The site on this target, a P/Homo B domain-containing protein from Shewanella colwelliana, mixes acidic side chains with serines and aromatic rings across strands and loops. An antibody Fv that covers it has to replace the water around those polar groups while also fitting against the rings.

Target: MCNLTDIVWHDLPLDGISIKTDSLDLMISPYNESTKQYDELIFKLYSFASMALSLDAQLDISNLKDMEISSFEYSQNKNTLSGTIGILPGNAGFWSVSFKDAQWSIHAST

Starting Fv: VH: DVQLQESGPSLVKPSQTLSLTCSVTGDSIKAHQWSWIRKFPGNRLEYMGYVNYRGRAYYNPSLKSRISITRDTSKNQYYLDLNSVTTEDTATYYCANRALAYWGQGTLVTVSA VL: DIVLTQSPATLSVTPGNSVSLSCRASQSIYNLLHWYQQKSHESPRLLIKYASKRASGIPSRFRGRGRGTRFRLSINSVETEDFGMYFCQQSKQKPKTFGGGTKLEIK

Co-folded model of the target and the binder:
Amino acid sequence: MCNLTDIVWHDLPLDGISIKTDSLDLMISPYNESTKQYDELIFKLYSFASMALSLDAQLDISNLKDMEISSFEYSQNKNTLSGTIGILPGNAGFWSVSFKDAQWSIHAST
Amino acid sequence: DVQLQESGPSLVKPSQTLSLTCSVTGDSIKAHQWSWIRKFPGNRLEYMGYVNYRGRAYYNPSLKSRISITRDTSKNQYYLDLNSVTTEDTATYYCANRALAYWGQGTLVTVSA
Amino acid sequence: DIVLTQSPATLSVTPGNSVSLSCRASQSIYNLLHWYQQKSHESPRLLIKYASKRASGIPSRFRGRGRGTRFRLSINSVETEDFGMYFCQQSKQKPKTFGGGTKLEIK
Repeated sequence: MCNLTDIVWHDLPLDGISIKTDSLDLMISPYNESTKQYDELIFKLYSFASMALSLDAQLDISNLKDMEISSFEYSQNKNTLSGTIGILPGNAGFWSVSFKDAQWSIHAST
Repeated sequence: DVQLQESGPSLVKPSQTLSLTCSVTGDSIKAHQWSWIRKFPGNRLEYMGYVNYRGRAYYNPSLKSRISITRDTSKNQYYLDLNSVTTEDTATYYCANRALAYWGQGTLVTVSA
Repeated sequence: DIVLTQSPATLSVTPGNSVSLSCRASQSIYNLLHWYQQKSHESPRLLIKYASKRASGIPSRFRGRGRGTRFRLSINSVETEDFGMYFCQQSKQKPKTFGGGTKLEIK
């Protein structure tokens, strides 16, 4: 079981994003100090009270590569999670995901 | 502890390719993502690019037609190749991890006829 | 590219006094601003990450603050080993960019 505090959220490789009406999946590859290699994990947010995605730059889909999470500021209240995830979607642009009172899980992608 | 050491020529002629090696000790090169940075005379720092954990590279757009960053996991080394150099490429070159928390000692490369 | 403008270019101080160094970004970079020290003939040393978090082993006299476009590095009771160059660096947008530096020198 992986805790949020076990992950270094800056410069974090982001292999994919899946946006659904009631969930957001982030495919992340954090470095695992125990195994000395990068994991392949899914960070899932679901059952949230609210979630907003905002862009602060003009999106050019042809520039999407080497996506990463640049930051994650969060707070936990009992079993829920609220926070803001900063994402670098490619060579340019910045996405922000803000959410409140989400359930969450982190597990291996396979 | 991770340690990084740059190596390569200190003098390169204009129009040639500048080739540098970063040797990594204390950890496997696969365990991190790796950068090249240079510092020009006058203290201006430039981020040149990185190679990610899967061996794919990102290059600063200012350099992308001239730069190549690669790695060899069997030698625990990664490399910088900069093509078609001019005297304006004279700088101290640093290897570092992607987060820029661990740096090599730097190597001065002079481009001169 | 995101331009980082550092001021002043040079700051002269008597050891024991406190100083504040400025870094201004050409657009909002949130808290994705990091501070480095570089002494003569040495490699850059990470001091502060994410605007306000000291890196491992950095003395508490170094403090960072700011968010958005305006950031400051404070050094309380400057010591003789603190003289050298200070650079800010942003990681909000690729490529990573550095400020032009502030030289901290003895008065």

Numbering runs sequentially along each chain. All structures and outcomes here are computed, and none has been confirmed by experiment. Each variant is compared with the template, meaning the best design so far.

The first variant is heavy-chain R54K/A57V. R54 forms a salt bridge with target D15, while A57 has no steady contact. The pair is predicted to be harmless, and the template stays. K54 only grazes D15, and light-chain K96 loses its bridge to target D11, so neither bridge appears essential.

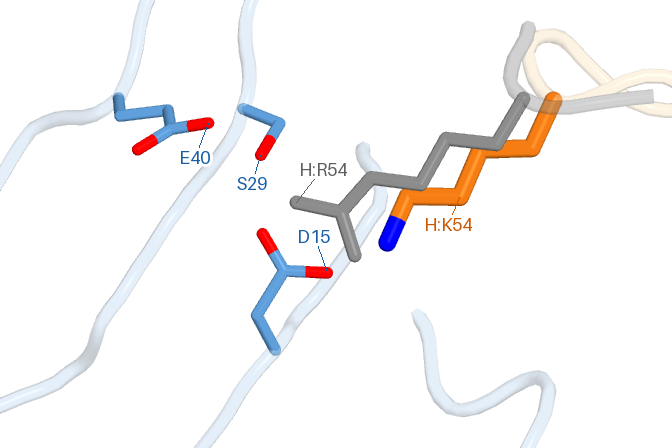
Heavy-chain R54K near target D15, S29 and E40, with the old side chain gray, the new one orange and target residues blue. Dashes in these pictures mark polar contacts in a single prediction; some don't hold up in repeat predictions, and the text doesn't count them.

Next, heavy-chain R54F alters the same D15 partner, alongside light-chain S91T, where the serine brushes target S70 and L88. This variant is predicted to bind more weakly and cannot be placed reliably. Phenylalanine lacks the charge that lysine kept, which may matter, though S91T could be responsible too.

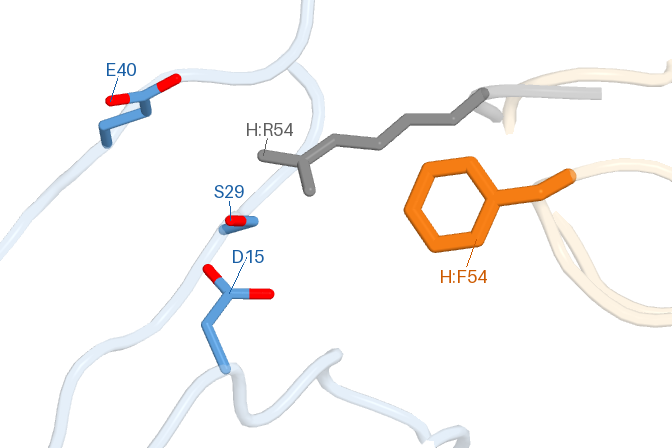
Heavy-chain R54F near target D15, S29 and E40.

Heavy-chain D27Y/Y50D replaces an aspartate skimming target Y31 and K36 and a tyrosine hydrogen-bonded to target D66. It is predicted to be tolerated, but its pose is too uncertain to interpret, and it is not kept.

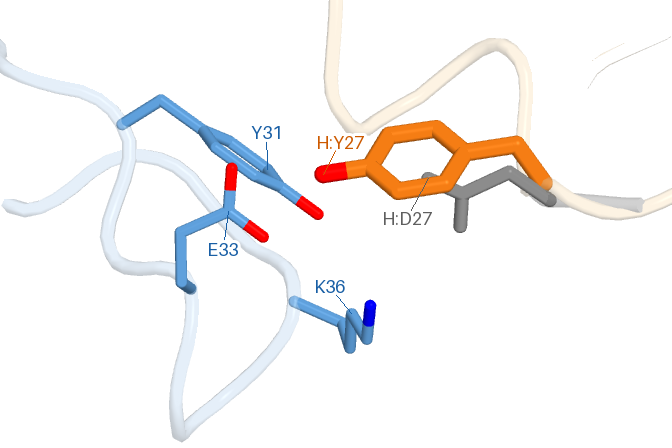
Heavy-chain D27Y, overlaid on the template's pose, with target Y31, E33 and K36.

In heavy-chain Y53S/A57K, the tyrosine lies against target P13, S29 and Y38 and hydrogen-bonds to S29; A57 has no regular partner. The combination is predicted to be harmful. No dependable pose emerges, but serine is plausibly too short to fill the ring's place.

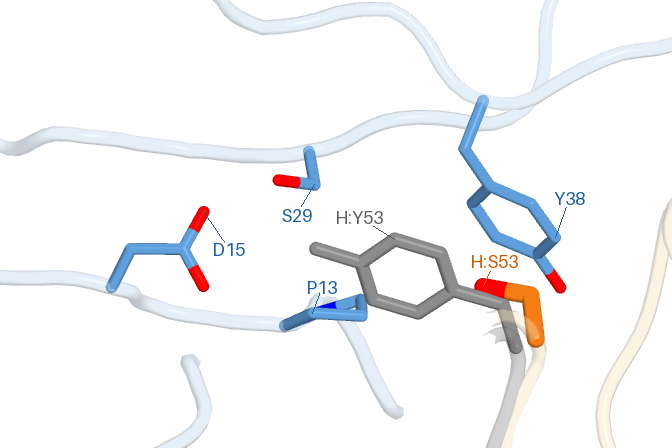
Heavy-chain Y53S, overlaid on the template's pose, with target P13, D15, S29 and Y38.

Heavy-chain K30F/Y53R changes that tyrosine again, plus a lysine that scarcely reaches target Y38. It is predicted to bind more tightly and becomes the template. R53 keeps the P13 and Y38 packing and the S29 bond, and adds a salt bridge to target D15. F30 hydrogen-bonds to Y38 through its backbone. Either change could explain the gain.

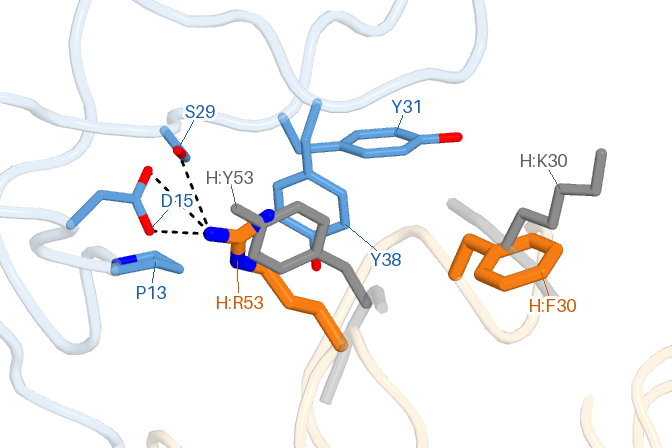
Heavy-chain Y53R and K30F with target P13, D15, S29, Y31 and Y38.

Light-chain N31F/K94H follows. N31 hydrogen-bonds to target E73, and K94 rests on target L88 and N91 while bonding to the G90 backbone. These changes are predicted to be very damaging. Lost hydrogen bonds are a possible cause, with no trustworthy pose to check.

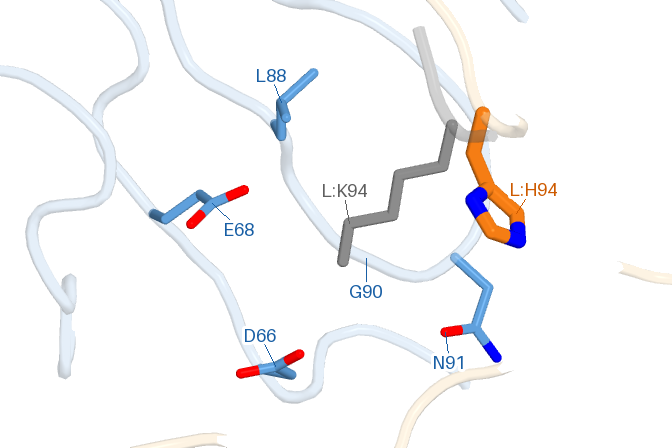
Light-chain K94H, overlaid on the template's pose, with target D66, E68, L88, G90 and N91.

Light-chain L32E/K92R replaces two residues that both lean on target F94. The pair is predicted to be advantageous, and both changes carry forward. R92 stays on F94, while E32 hydrogen-bonds to target S70 and S71. Even on an acidic surface, a carboxylate may do well where it meets hydroxyls, although its contribution is not isolated.

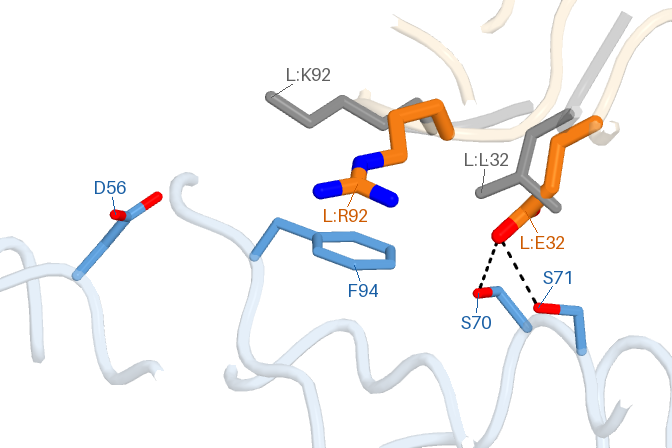
Light-chain L32E and K92R with target D56, S70, S71 and F94.

Heavy-chain R56N with light-chain R92Y exchanges two arginines, the first salt-bridged to target D66 and the second against target F94. Binding is predicted to be much weaker, with no credible pose. Losing the D66 bridge is one candidate explanation.

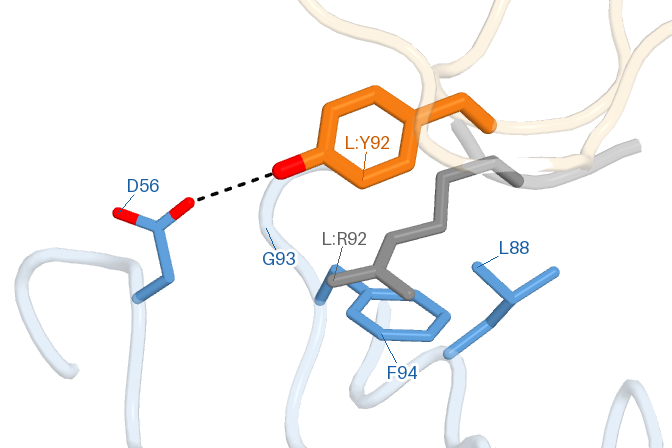
Light-chain R92Y with target D56, L88, G93 and F94.

In heavy-chain S28D/R53Y/A99N, S28 has no steady contact, R53 engages target P13, D15, S29 and Y38, and A99 touches target H10 and bonds to D11 through its backbone. The set is predicted to be harmful. N99 keeps alanine's contacts, D28 grazes target Y31, and Y53 retains the packing but loses the S29 bond and trades the D15 bridge for a hydrogen bond. Light-chain K96 also releases D11, so the cause is unclear.

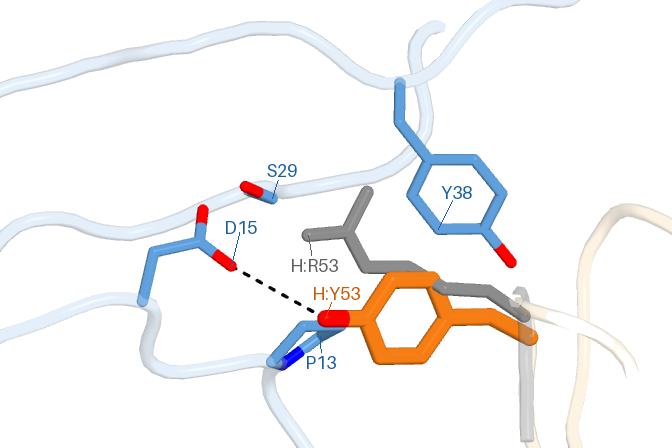
Heavy-chain R53Y with target P13, D15, S29 and Y38.

Heavy-chain F30K with light-chain E32L restores two starting residues. F30 now packs against target Y31 and Y38, and E32 bonds to target S70 and S71. The variant is predicted to bind far more weakly. K30 hardly reaches Y38, and L32 touches S71 without hydrogen bonding. At least one of the replaced residues therefore seems important.

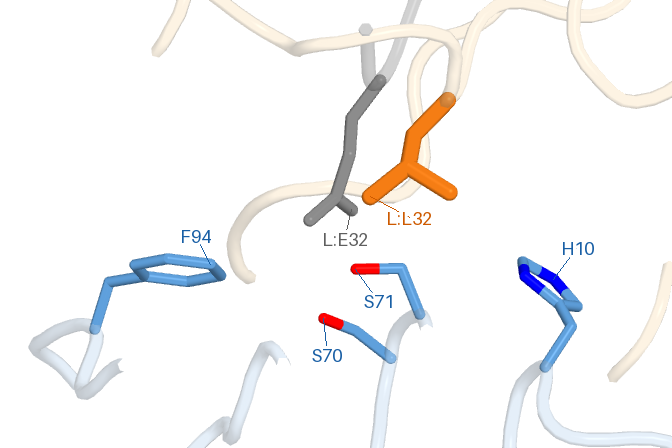
Light-chain E32L with target H10, S70, S71 and F94.

Heavy-chain R56S/R98W comes with light-chain Y50I. R56 bridges to target D66, R98 bridges to target D11 and E68, and Y50 contacts target H10, S70 and S71. Together they are predicted to be severely damaging. The pose is unreliable, but stripping two positive charges from an acidic site is a plausible cause.

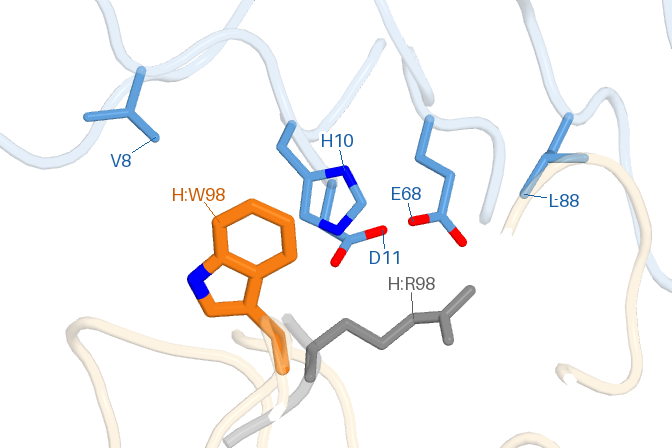
Heavy-chain R98W, overlaid on the template's pose, with target V8, H10, D11, E68 and L88.

Heavy-chain F30E/R53Y plus light-chain R92K alters the ring on target Y31 and Y38, the arginine bridging target D15, and the arginine on target F94. Much weaker binding is predicted. K92 gains a bridge to target D56, but Y53 loses the polar contacts and E30 stops packing on Y38. This is another large loss without F30, suggesting that its ring matters.

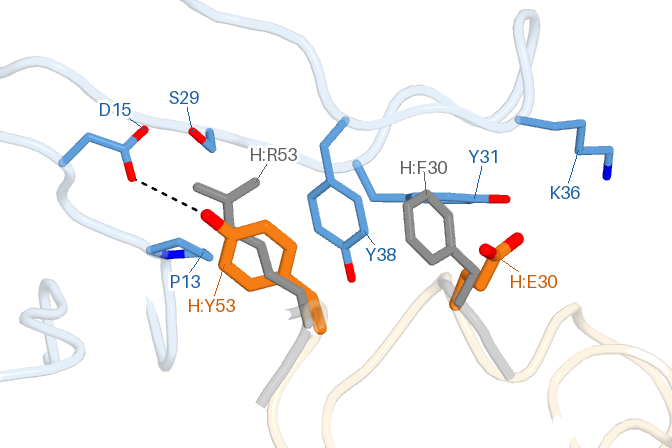
Heavy-chain R53Y and F30E with target P13, D15, S29, Y31, K36 and Y38.

Heavy-chain R98L with light-chain S91V changes the partner of target D11 and E68 and a serine lightly touching target H10, S70 and L88. The pair is predicted to be harmful. L98 merely brushes H10, and V91 has no steady contact. New polar contacts elsewhere apparently fail to make up for the missing bridges.

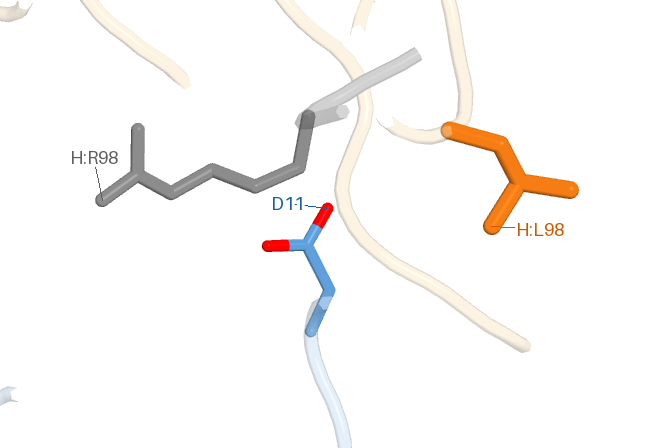
Heavy-chain R98L near target D11, with the template overlaid on the new pose.

Heavy-chain R53Y is then combined with light-chain R92Y/P95I. R53 bridges to target D15, R92 sits on target F94, and P95 has no regular contact. This variant is predicted to bind much more tightly and takes over as template. Y92 keeps F94 and adds packing and a hydrogen bond to target D56, while heavy-chain Y58 moves onto target D66. Y53 retains only its packing on target P13 and Y38. I95 has no steady contact, but replacing proline might reshape the loop. Both tyrosine changes appeared in weaker variants earlier, so their context probably matters.

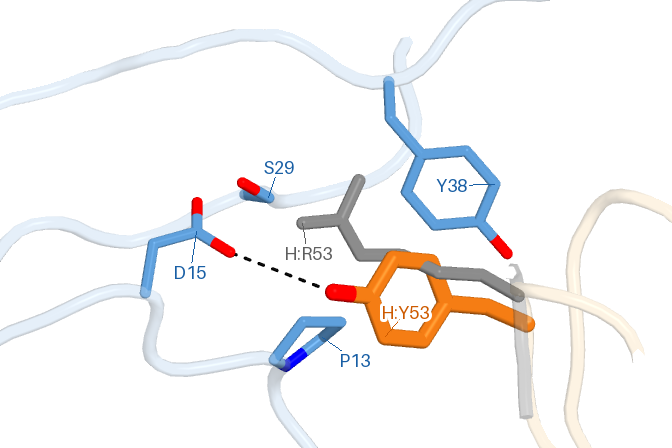
Heavy-chain R53Y with target P13, D15, S29 and Y38.

Heavy-chain A99P joins light-chain Y50F/K94L. A99 skims target H10 and D11, Y50 bonds to the target S70 backbone, and K94 bonds to the target K65 and D66 backbones while lying across E68, L88 and G90. The prediction is weaker binding. P99 and F50 gain some packing, but F50 and L94 cannot donate those hydrogen bonds, which may outweigh it.

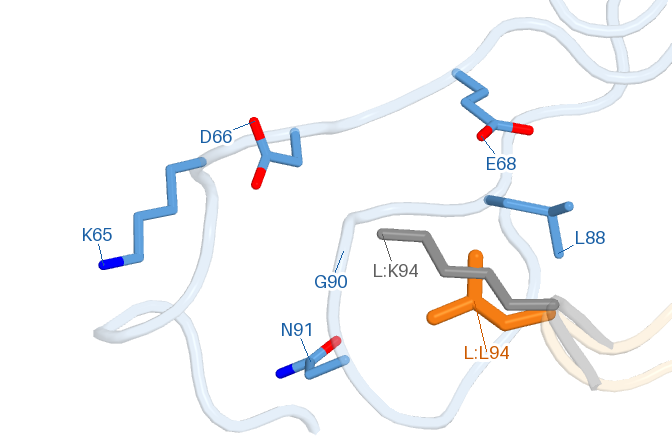
Light-chain K94L with target K65, D66, E68, L88, G90 and N91.

Heavy-chain Y58F with light-chain Y30L/Y92F changes three tyrosines. Y58 bonds to target D66, Y30 covers target F94 and S96, and Y92 engages target D56 and F94. This is predicted to be harmless, leaving the template in place. F58 still packs on D66, L30 and F92 stay on F94, and heavy-chain R54 gains a D66 bridge. The hydroxyls look dispensable.

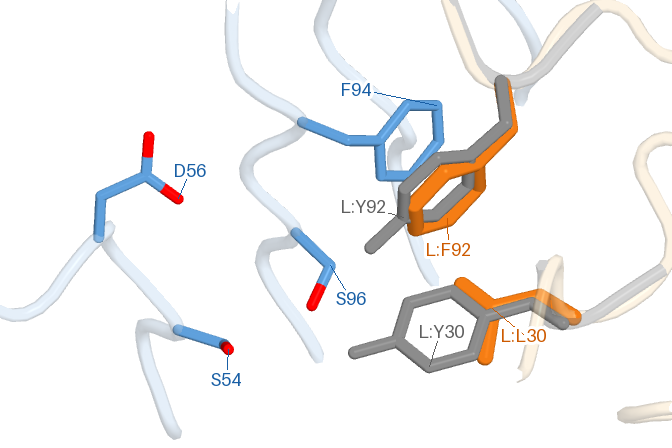
Light-chain Y92F and Y30L with target S54, D56, F94 and S96.

Light-chain Y30D/Y92N replaces both rings beside target F94. The variant is predicted to bind about as tightly and is not adopted. D30 loses contact, N92 still touches F94, and heavy-chain R54 again bridges to target D66, perhaps compensating.

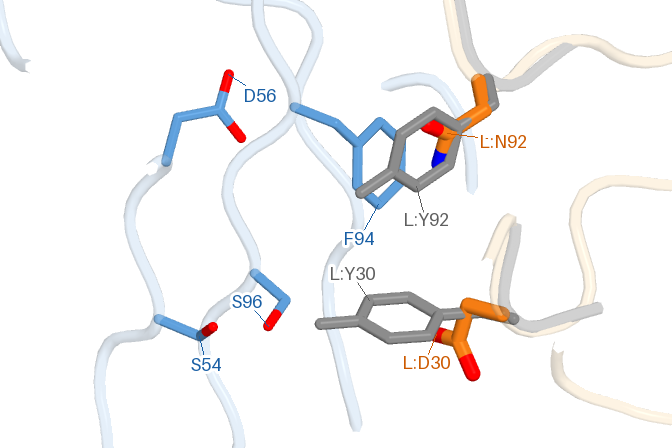
Light-chain Y92N and Y30D with target S54, D56, F94 and S96.

Heavy-chain Y58G with light-chain Y92V removes the rings on target D66 and on target D56 and F94. Both together are predicted to be tolerated, and the template stands. G58 loses contact, V92 keeps F94, and the extra heavy-chain R54 bridge recurs. Tyrosine at light-chain 92 thus seems unlikely to explain this template's advantage by itself.

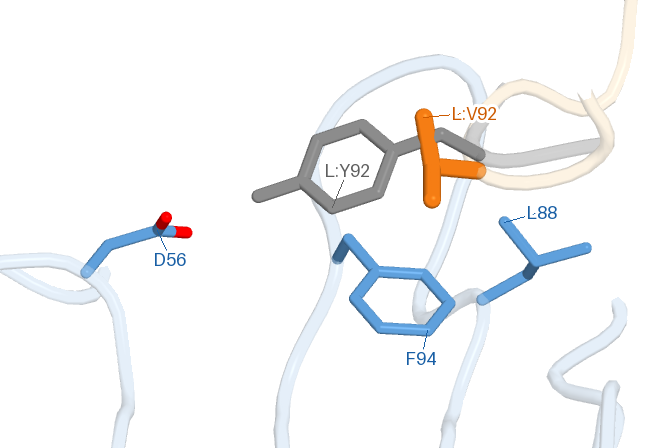
Light-chain Y92V with target D56, L88 and F94.

The best design overall carries heavy-chain K30F and light-chain L32E/K92Y/P95I, with heavy-chain 53 back at tyrosine. It has a confidently modelled interface and is predicted to bind far more tightly than the start.

Final Fv: VH: DVQLQESGPSLVKPSQTLSLTCSVTGDSIFAHQWSWIRKFPGNRLEYMGYVNYRGRAYYNPSLKSRISITRDTSKNQYYLDLNSVTTEDTATYYCANRALAYWGQGTLVTVSA VL: DIVLTQSPATLSVTPGNSVSLSCRASQSIYNELHWYQQKSHESPRLLIKYASKRASGIPSRFRGRGRGTRFRLSINSVETEDFGMYFCQQSYQKIKTFGGGTKLEIK

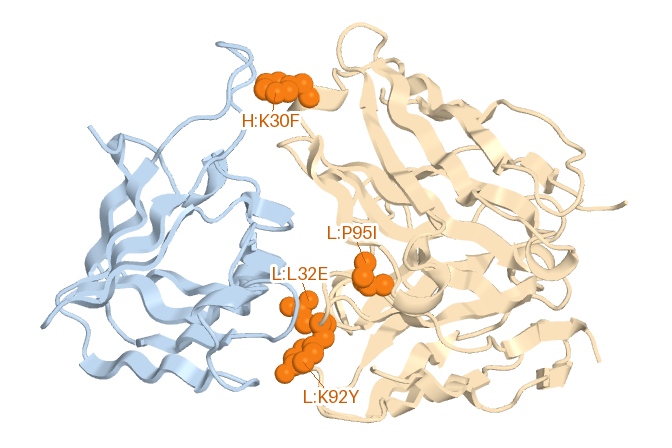
The final complex, with the target pale blue, the binder pale orange and side chains that differ from the start as orange spheres.

For this target, the predictions favor arginines at heavy-chain 56 and 98, facing target D66 and the D11/E68 pair, and probably a positive charge at heavy-chain 54. Around target P13, Y31 and Y38, they favor phenylalanine at heavy-chain 30 and a large residue, tyrosine or arginine, at heavy-chain 53. On the light chain, they favor E32 and Y50 bonding around target S70 and S71, and K94 reaching the target backbone. Light-chain I95 belongs to the best combination, though contacts do not explain its role.

Heavy-chain 58 and light-chain 30 and 92 look permissive in the final design, with every residue tried at 92 still touching target F94. The changes to avoid are neutralizing the arginines that face acids, putting a charge at heavy-chain 30, and trading the light-chain hydrogen-bonding groups at 32, 50 and 94 for hydrophobic ones. Because every variant carried several changes, each of these preferences remains an inference.